# Tuning a nanobody against a bacterial nucleotidyltransferase domain

The target is a bacterial polymerase beta nucleotidyltransferase domain-containing protein, possibly just one domain of it: MTKKINFEKKTIKKICEENDIKYLGLFGSYARNEANQKSDVDLLVSFIKSKGFFELVQIENKFSKAFNVKVDLVTKNALNVYLKPYVNKDLKTLYNVNTR

The starting binder is a nanobody of 116 residues: QVQLVESGGGLVQPGGRLRLSCAASGFTFRYYDLQWYRQSPGTERELVAAIMADDNETDYGDSVKGRFTISRDNAKTTVYLEMNSLKPEDTATYYCSARHVGRTYWGRGTQVTVSS

Co-folded model of the target and the binder:
Amino acid sequence: MTKKINFEKKTIKKICEENDIKYLGLFGSYARNEANQKSDVDLLVSFIKSKGFFELVQIENKFSKAFNVKVDLVTKNALNVYLKPYVNKDLKTLYNVNTR
Amino acid sequence: QVQLVESGGGLVQPGGRLRLSCAASGFTFRYYDLQWYRQSPGTERELVAAIMADDNETDYGDSVKGRFTISRDNAKTTVYLEMNSLKPEDTATYYCSARHVGRTYWGRGTQVTVSS
Repeated sequence: MTKKINFEKKTIKKICEENDIKYLGLFGSYARNEANQKSDVDLLVSFIKSKGFFELVQIENKFSKAFNVKVDLVTKNALNVYLKPYVNKDLKTLYNVNTR
Repeated sequence: QVQLVESGGGLVQPGGRLRLSCAASGFTFRYYDLQWYRQSPGTERELVAAIMADDNETDYGDSVKGRFTISRDNAKTTVYLEMNSLKPEDTATYYCSARHVGRTYWGRGTQVTVSS
């Protein structure tokens, strides 16, 4: 049984703008439509300005509260050459500061 | 089978010190960011310290900055928390956590009690 979440654009835009997010993408089980009740939402993020780990956890909590589900934020710096293809295969863009 | 096993907790007087260890197995340890969390009864689990996999950069919660030091030993697959100048407010169950893209593993916790 799959679980779906409404990734409401206005909410995402507000959090992204408030937290200096340049890019936000969905990957993992929610992107593949394979999520169940225990699945976390996996988000790829990059920032206009560097964030420490504690700031990252705070932003992650904001998304978790907004979506009412546990969110795992992954930064571009956390990806290495072995992980990039896995993430990129599933990736669906939720926010990009440069999109007109 | 993934395991994270904390040790080194105990009873200590205010101003004392403890060293927590978390031995890991069942995953490729060097790829994981490592954290220590703590939780007192009736409260939410609180992030205490983190150490990054790629550059060993560390970060700390405001209440423990300058008193606690996180470190890792990839050869021993172990993460440590050196706790100095302990206060009664540091009393909690301490959990280690390992995190890598879409995966988070938790230990079962070790109790730290700071009391006269």

Numbering runs sequentially along each chain, with no antibody scheme. At the site, the target's helical Phe53 meets the nanobody's Gln35, Leu47, Ala50 and Met52, and target Phe54 meets Leu47 and Asp59. The nanobody's CDR3 loop reaches target Phe27, Glu60, Leu73 and Leu83. All structures here are predictions, and every verdict on binding is computed from them rather than measured.

Each round makes one or more swaps in the current lead, which is initially the starting nanobody.

Round 1. A50K puts lysine in CDR2, where Ala50 rests against target Phe53. The variant scores below the starting design and is dropped. It has no reliably predicted pose, but a long, charged side chain probably fits poorly where a methyl group met an aromatic ring.

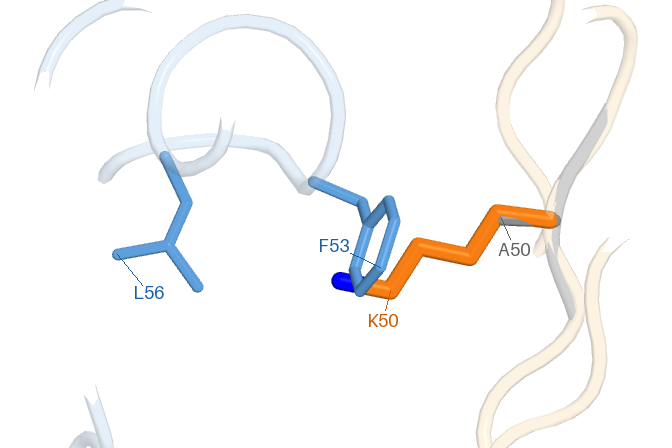
A50K, laid onto the earlier design's pose near target Phe53 and Leu56, with the old side chain gray, the new one orange and target residues blue. The close-ups each come from a single predicted structure, whose polar contacts are dashed; the discussion ignores those that don't recur across predictions.

Round 2. Y31F removes the hydroxyl from Tyr31, a CDR1 residue with no consistent target contact. The score is essentially unchanged, so the current lead stays. Phe31 only grazes target Asn80, while the nanobody's Arg99 gains a salt bridge to target Asp72 and its Gly102 backbone hydrogen-bonds to the same residue. These extra contacts bring no clear benefit.

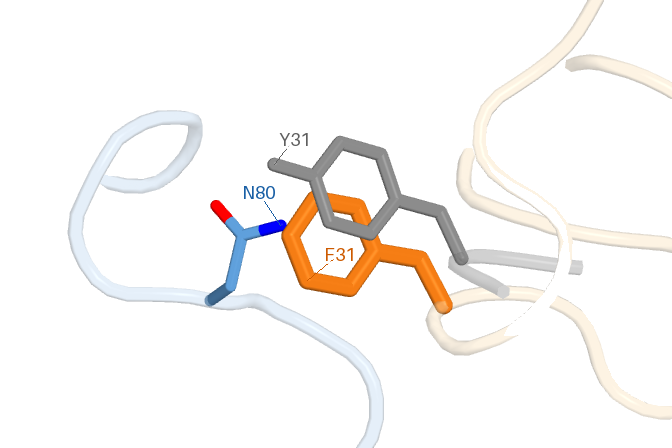
Y31F beside target Asn80.

Round 3. V101W enlarges Val101, which sits in CDR3 against target Phe27 and Leu83. In silico, the variant ties with the current lead and is not kept. Trp101 lies against target Val74, Ala78, Leu79, Leu83 and Val87 and hydrogen-bonds to the Ala78 backbone. This hydrophobic patch seems to have room for a large ring without rewarding it.

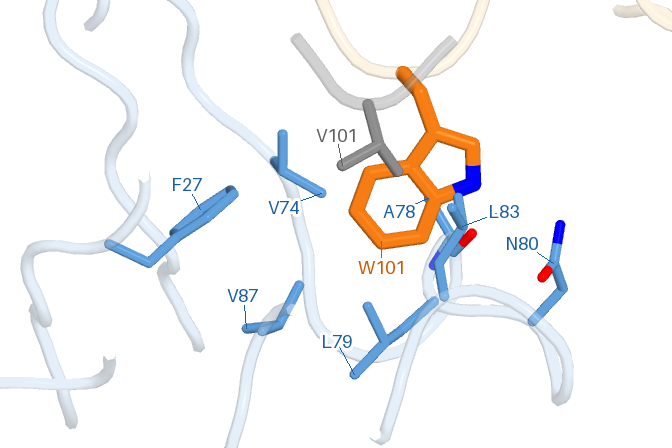
V101W among target Phe27, Val74, Ala78, Leu79, Leu83 and Val87.

Round 4. T104W replaces a CDR3 threonine that just brushes target Lys70 and Asp72. By the score the two designs are about level, and Thr104 stays. The variant's placement is uncertain, so no contacts can explain the result.

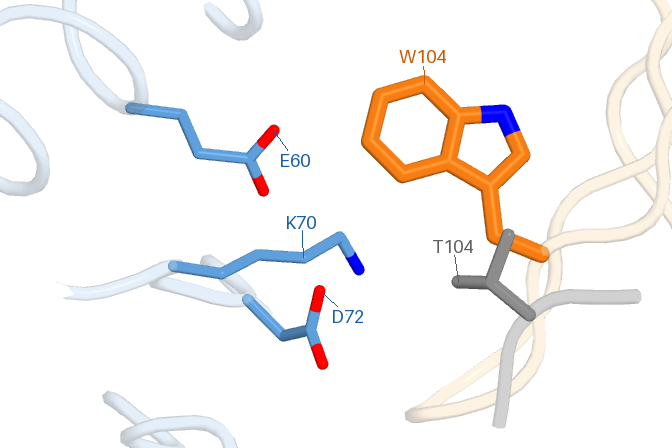
T104W near target Glu60, Lys70 and Asp72.

Round 5. M52F exchanges CDR2's flexible Met52, which touches target Phe53, for an aromatic residue. This design outperforms the start in silico and becomes the current lead. Phe52 covers target Gly52 and Leu56 as well as Phe53. Elsewhere, the nanobody's Asp33 now meets target Phe53, Val101 reaches target Val74, and Arg99 pairs with target Asp72. A rigid, flat ring likely fits the start of this helix more closely than methionine does.

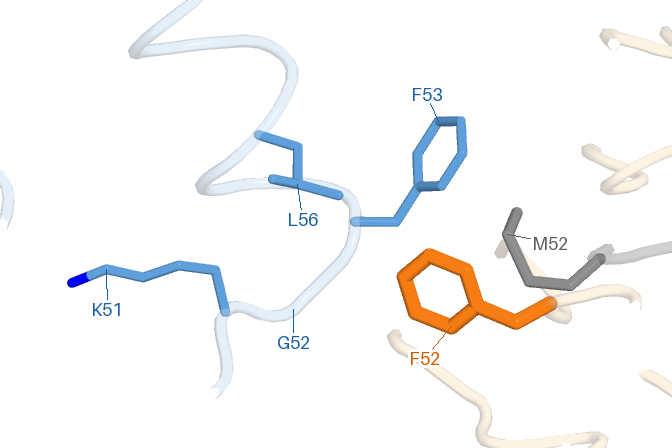
M52F with target Lys51, Gly52, Phe53 and Leu56.

Round 6. Q35M substitutes methionine for Gln35, a CDR1 residue bordering target Phe53. It scores far below the current lead and is discarded. The prediction settles on no dependable pose. Although methionine is similar in size and might seem a natural partner for a ring, glutamine's amide may make hydrogen bonds that support the nanobody's binding face.

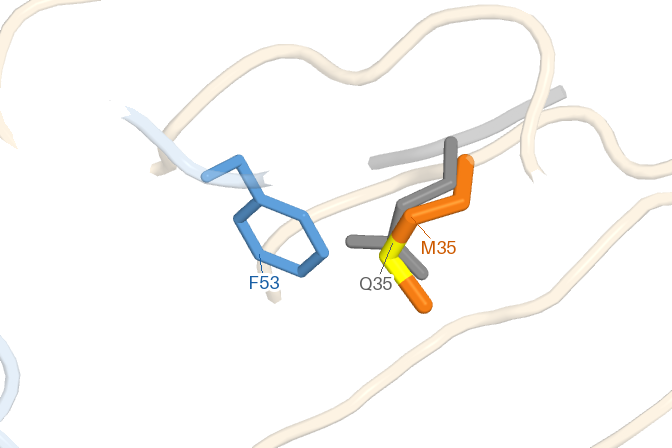
Q35M beside target Phe53.

Round 7. Q35K and R99S come together. Gln35 touches target Phe53, while CDR3's Arg99 forms salt bridges with target Glu60 and Asp72 and a hydrogen bond to the Leu73 backbone. The pair is far inferior by the score, and neither is kept. No trustworthy pose emerges. A charge beside the ring could be responsible, as could the much shorter side chain at 99, but the two effects cannot be separated.

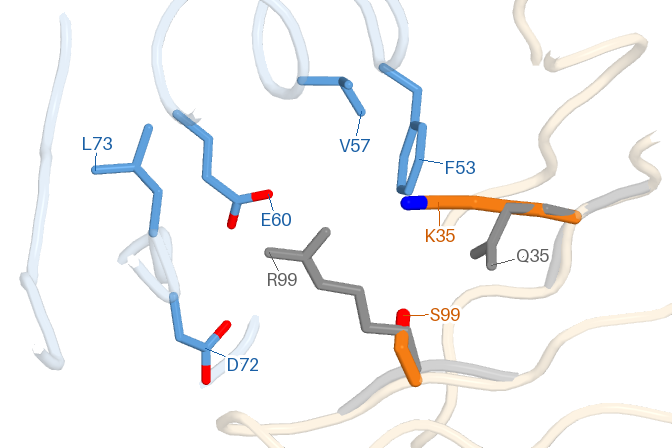
R99S and Q35K, laid onto the earlier design's pose near target Phe53, Glu60, Asp72 and Leu73.

Round 8. F52L and R99F replace the ring lying on target Gly52, Phe53 and Leu56 and the arginine that pairs with target Glu60 and Asp72. The variant underperforms by a wide margin in silico and is set aside. Its position on the target is unresolved. Leucine may cover the helix less well, or phenylalanine may be the wrong shape at 99.

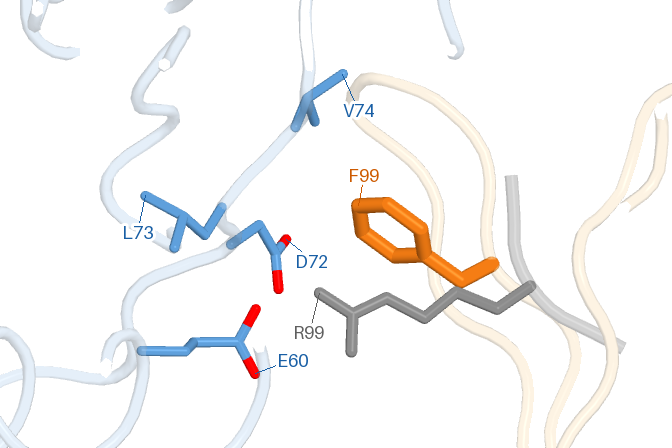
R99F near target Glu60, Asp72, Leu73 and Val74.

Round 9. Y31F is combined with R99L. In the current lead, Tyr31 leans on target Asn80, and Arg99 has its polar links to target Glu60, Asp72 and Leu73. The combination scores above that design, and both swaps carry forward. Phe31 stays against Asn80, while Leu99 joins the residues around target Phe53. The arginine's links are gone, as is the hydrogen bond from the nanobody's Gly102 to target Asp72. Nonpolar packing may be worth more here than salt bridges, which compete with water. Y31F alone was neutral in an earlier design, which points toward Leu99, but R99L is not tested by itself.

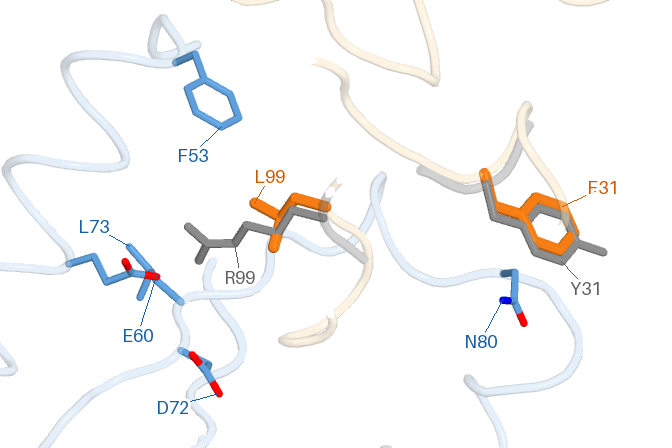
R99L and Y31F with target Phe53, Glu60, Asp72, Leu73 and Asn80.

Round 10. F52V shrinks the residue covering target Gly52, Phe53 and Leu56, and V101L lengthens the one touching target Val74, Leu79 and Leu83. Together they score well below the current lead, which stands. The model cannot place this variant with confidence. Since position 101 earlier tolerated tryptophan, losing the ring at 52 is the likelier cause, though that is unproven.

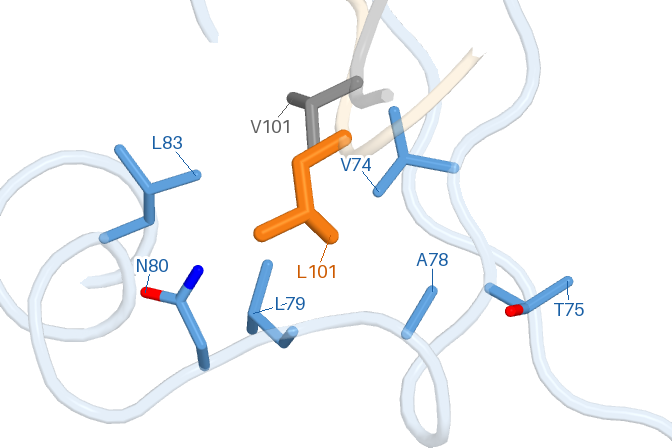
V101L near target Val74, Ala78, Leu79 and Leu83.

Round 11. F31S puts a small polar residue where Phe31 lies against target Asn80. The result is greatly inferior by the score, so Phe31 remains. Ser31 makes no lasting contact, and the nanobody's His100 loses its hydrogen bond to the backbone of target Ala78. A ring at 31, whether tyrosine or phenylalanine, may help hold the neighboring CDR3 in place.

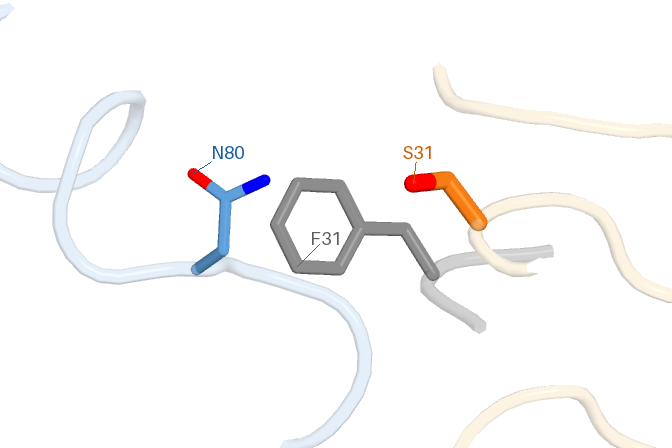
F31S beside target Asn80.

Round 12. D33E adds a methylene group to Asp33, which flanks target Phe53 from CDR1. In silico it underperforms the current lead and goes no further. Glu33 still touches Phe53, but the nanobody's Phe52 loses contact with target Gly52. With the charge unchanged, the extra length probably disturbs the packing next door.

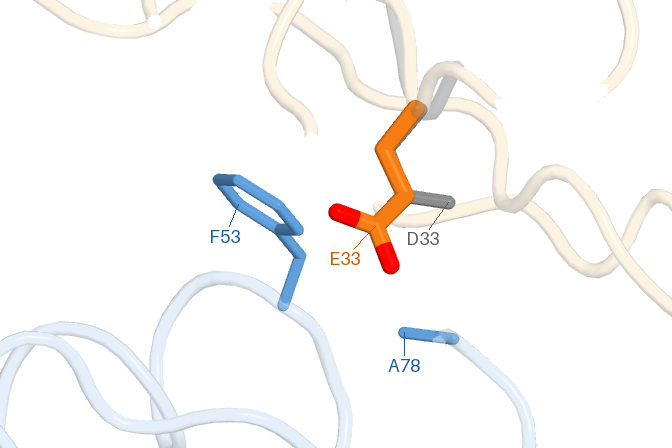
D33E near target Phe53 and Ala78.

Round 13. L99T and G102E both alter CDR3, where Leu99 contacts target Phe53 and Gly102 skims target Asp72. This variant scores far below the current lead, and both swaps are dropped. No convincing pose is predicted. Threonine offers less nonpolar surface, while glutamate could repel Asp72 or restrict a loop that needs glycine's flexibility. Either might account for the loss.

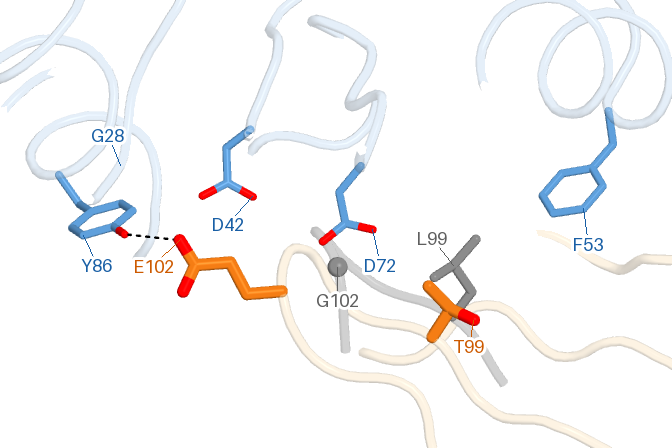
G102E and L99T with target residues including Asp42, Phe53 and Asp72.

Round 14. A50F places a ring at Ala50, the small residue facing target Phe53. By the score it is much inferior, and alanine is retained. The complex is too uncertain to read contacts from. With lysine also unfavorable here, the simplest inference is that there is little room for a large side chain, charged or nonpolar.

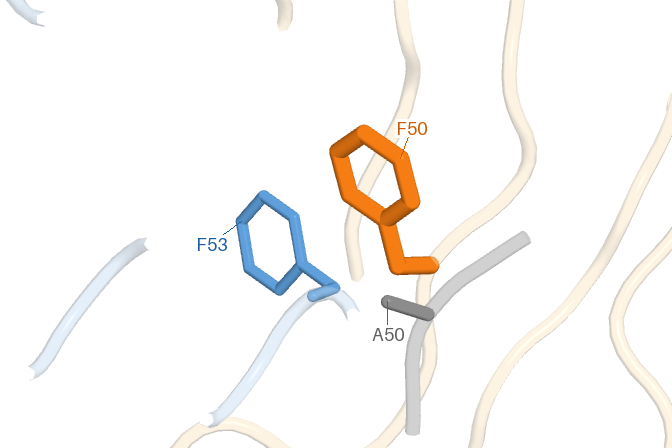
A50F beside target Phe53.

Round 15. F52Y adds a hydroxyl to the ring that sits on target Gly52, Phe53 and Leu56. The design underperforms heavily in silico, leaving the current lead in place. It yields no reliable pose. The hydroxyl may clash or become buried without a hydrogen-bonding partner, a problem that neither methionine nor phenylalanine would have.

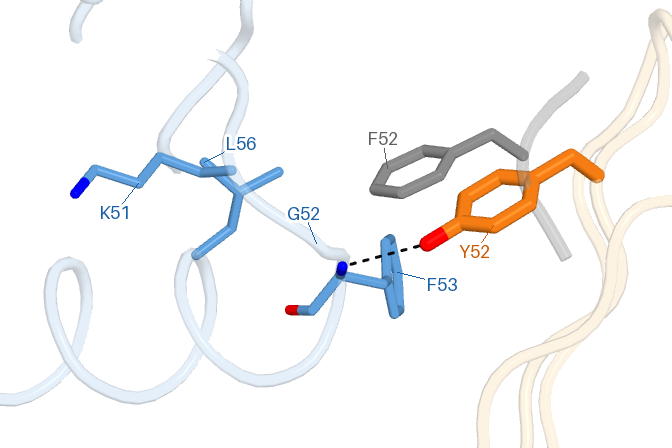
F52Y near target Lys51, Gly52, Phe53 and Leu56.

Round 16. L99P introduces proline where Leu99 meets target Phe53. It scores a long way below the current lead and is not adopted. The binding arrangement is again uncertain. Proline lacks leucine's reach and has no backbone NH, so it could both reduce packing and distort the base of CDR3.

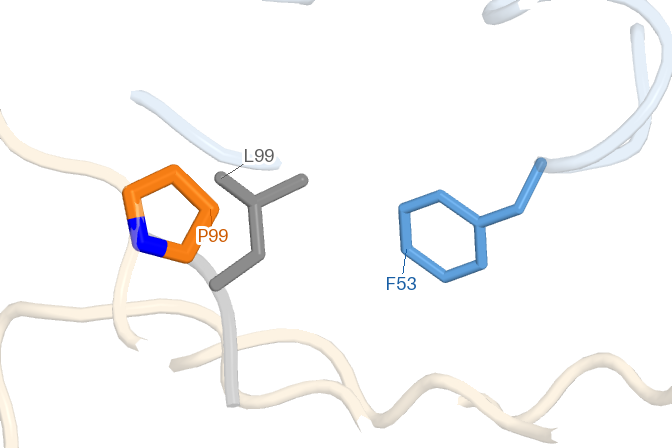
L99P beside target Phe53.

Round 17. H100F replaces CDR3's His100, which hydrogen-bonds to target Asn80 and the backbone of target Ala78. The current lead remains far superior by the score. Phe100 rests on target Leu83 but cannot make either hydrogen bond, and the nanobody's Phe31 loses its contact with target Asn80. Histidine's ring nitrogens appear to matter more here than added hydrophobic surface.

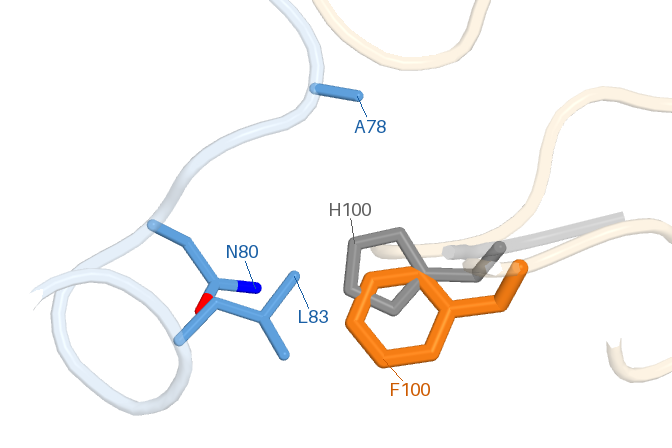
H100F with target Ala78, Asn80 and Leu83.

Round 18. D54Y puts tyrosine in CDR2 in place of Asp54, which hydrogen-bonds to target Asn77. The variant outperforms the current lead in silico and replaces it. Tyr54 lies against Asn77 instead of hydrogen-bonding to it. A broad ring against the asparagine may contribute more than a polar bond that water can readily replace.

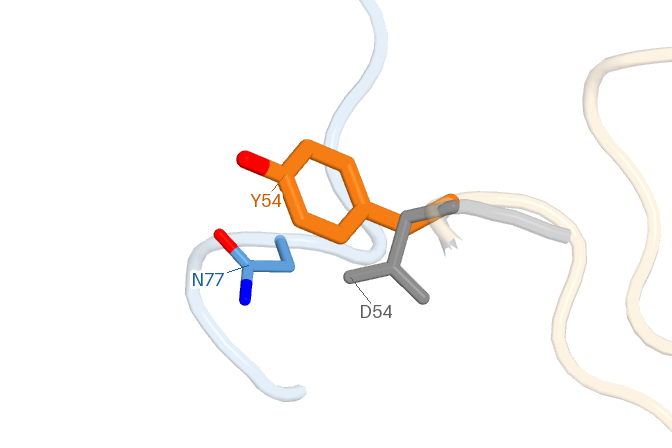
D54Y beside target Asn77.

The best design overall carries Y31F, M52F, D54Y and R99L. It scores far above the start, although its predicted interface is only moderately confident.

Its sequence is: QVQLVESGGGLVQPGGRLRLSCAASGFTFRFYDLQWYRQSPGTERELVAAIFAYDNETDYGDSVKGRFTISRDNAKTTVYLEMNSLKPEDTATYYCSALHVGRTYWGRGTQVTVSS

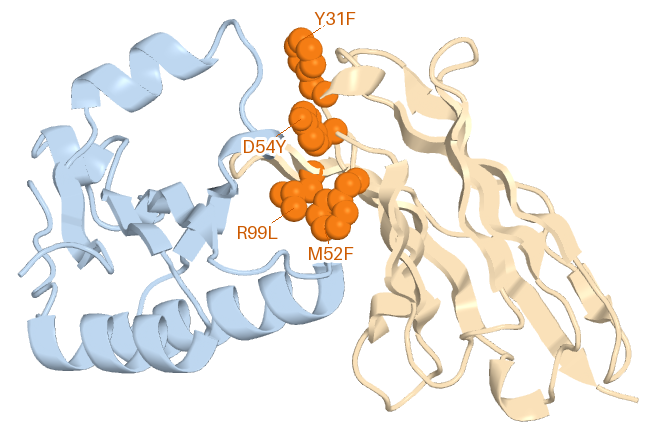
The whole final complex, with the target pale blue, the nanobody pale orange and the side chains that differ from the start as orange spheres.

What the predictions favor above all is a close fit around target Phe53, supplied by the nanobody's Asp33, Gln35, Leu47, Ala50, Phe52 and Leu99. They prefer a plain aromatic ring at 52, a small side chain at 50, aspartate over glutamate at 33, and glutamine over methionine at 35. Leucine at 99 belongs to the best combination, and arginine's salt bridges appear dispensable. Leu47 also touches target Phe54, and Asp59 hydrogen-bonds to the backbone of target Phe53 and Phe54, though neither position was varied.

Around target Asn77 to Asn80, the predictions favor aromatic rings at nanobody positions 31 and 54 and a hydrogen-bonding histidine at 100. Valine at 101 is enough for the patch formed by target Val74, Leu79 and Leu83, with no computed gain from tryptophan. The changes to avoid are bulk at 50, a hydroxyl on the ring at 52, proline at 99, serine at 31, and nonpolar replacements for Gln35 or His100.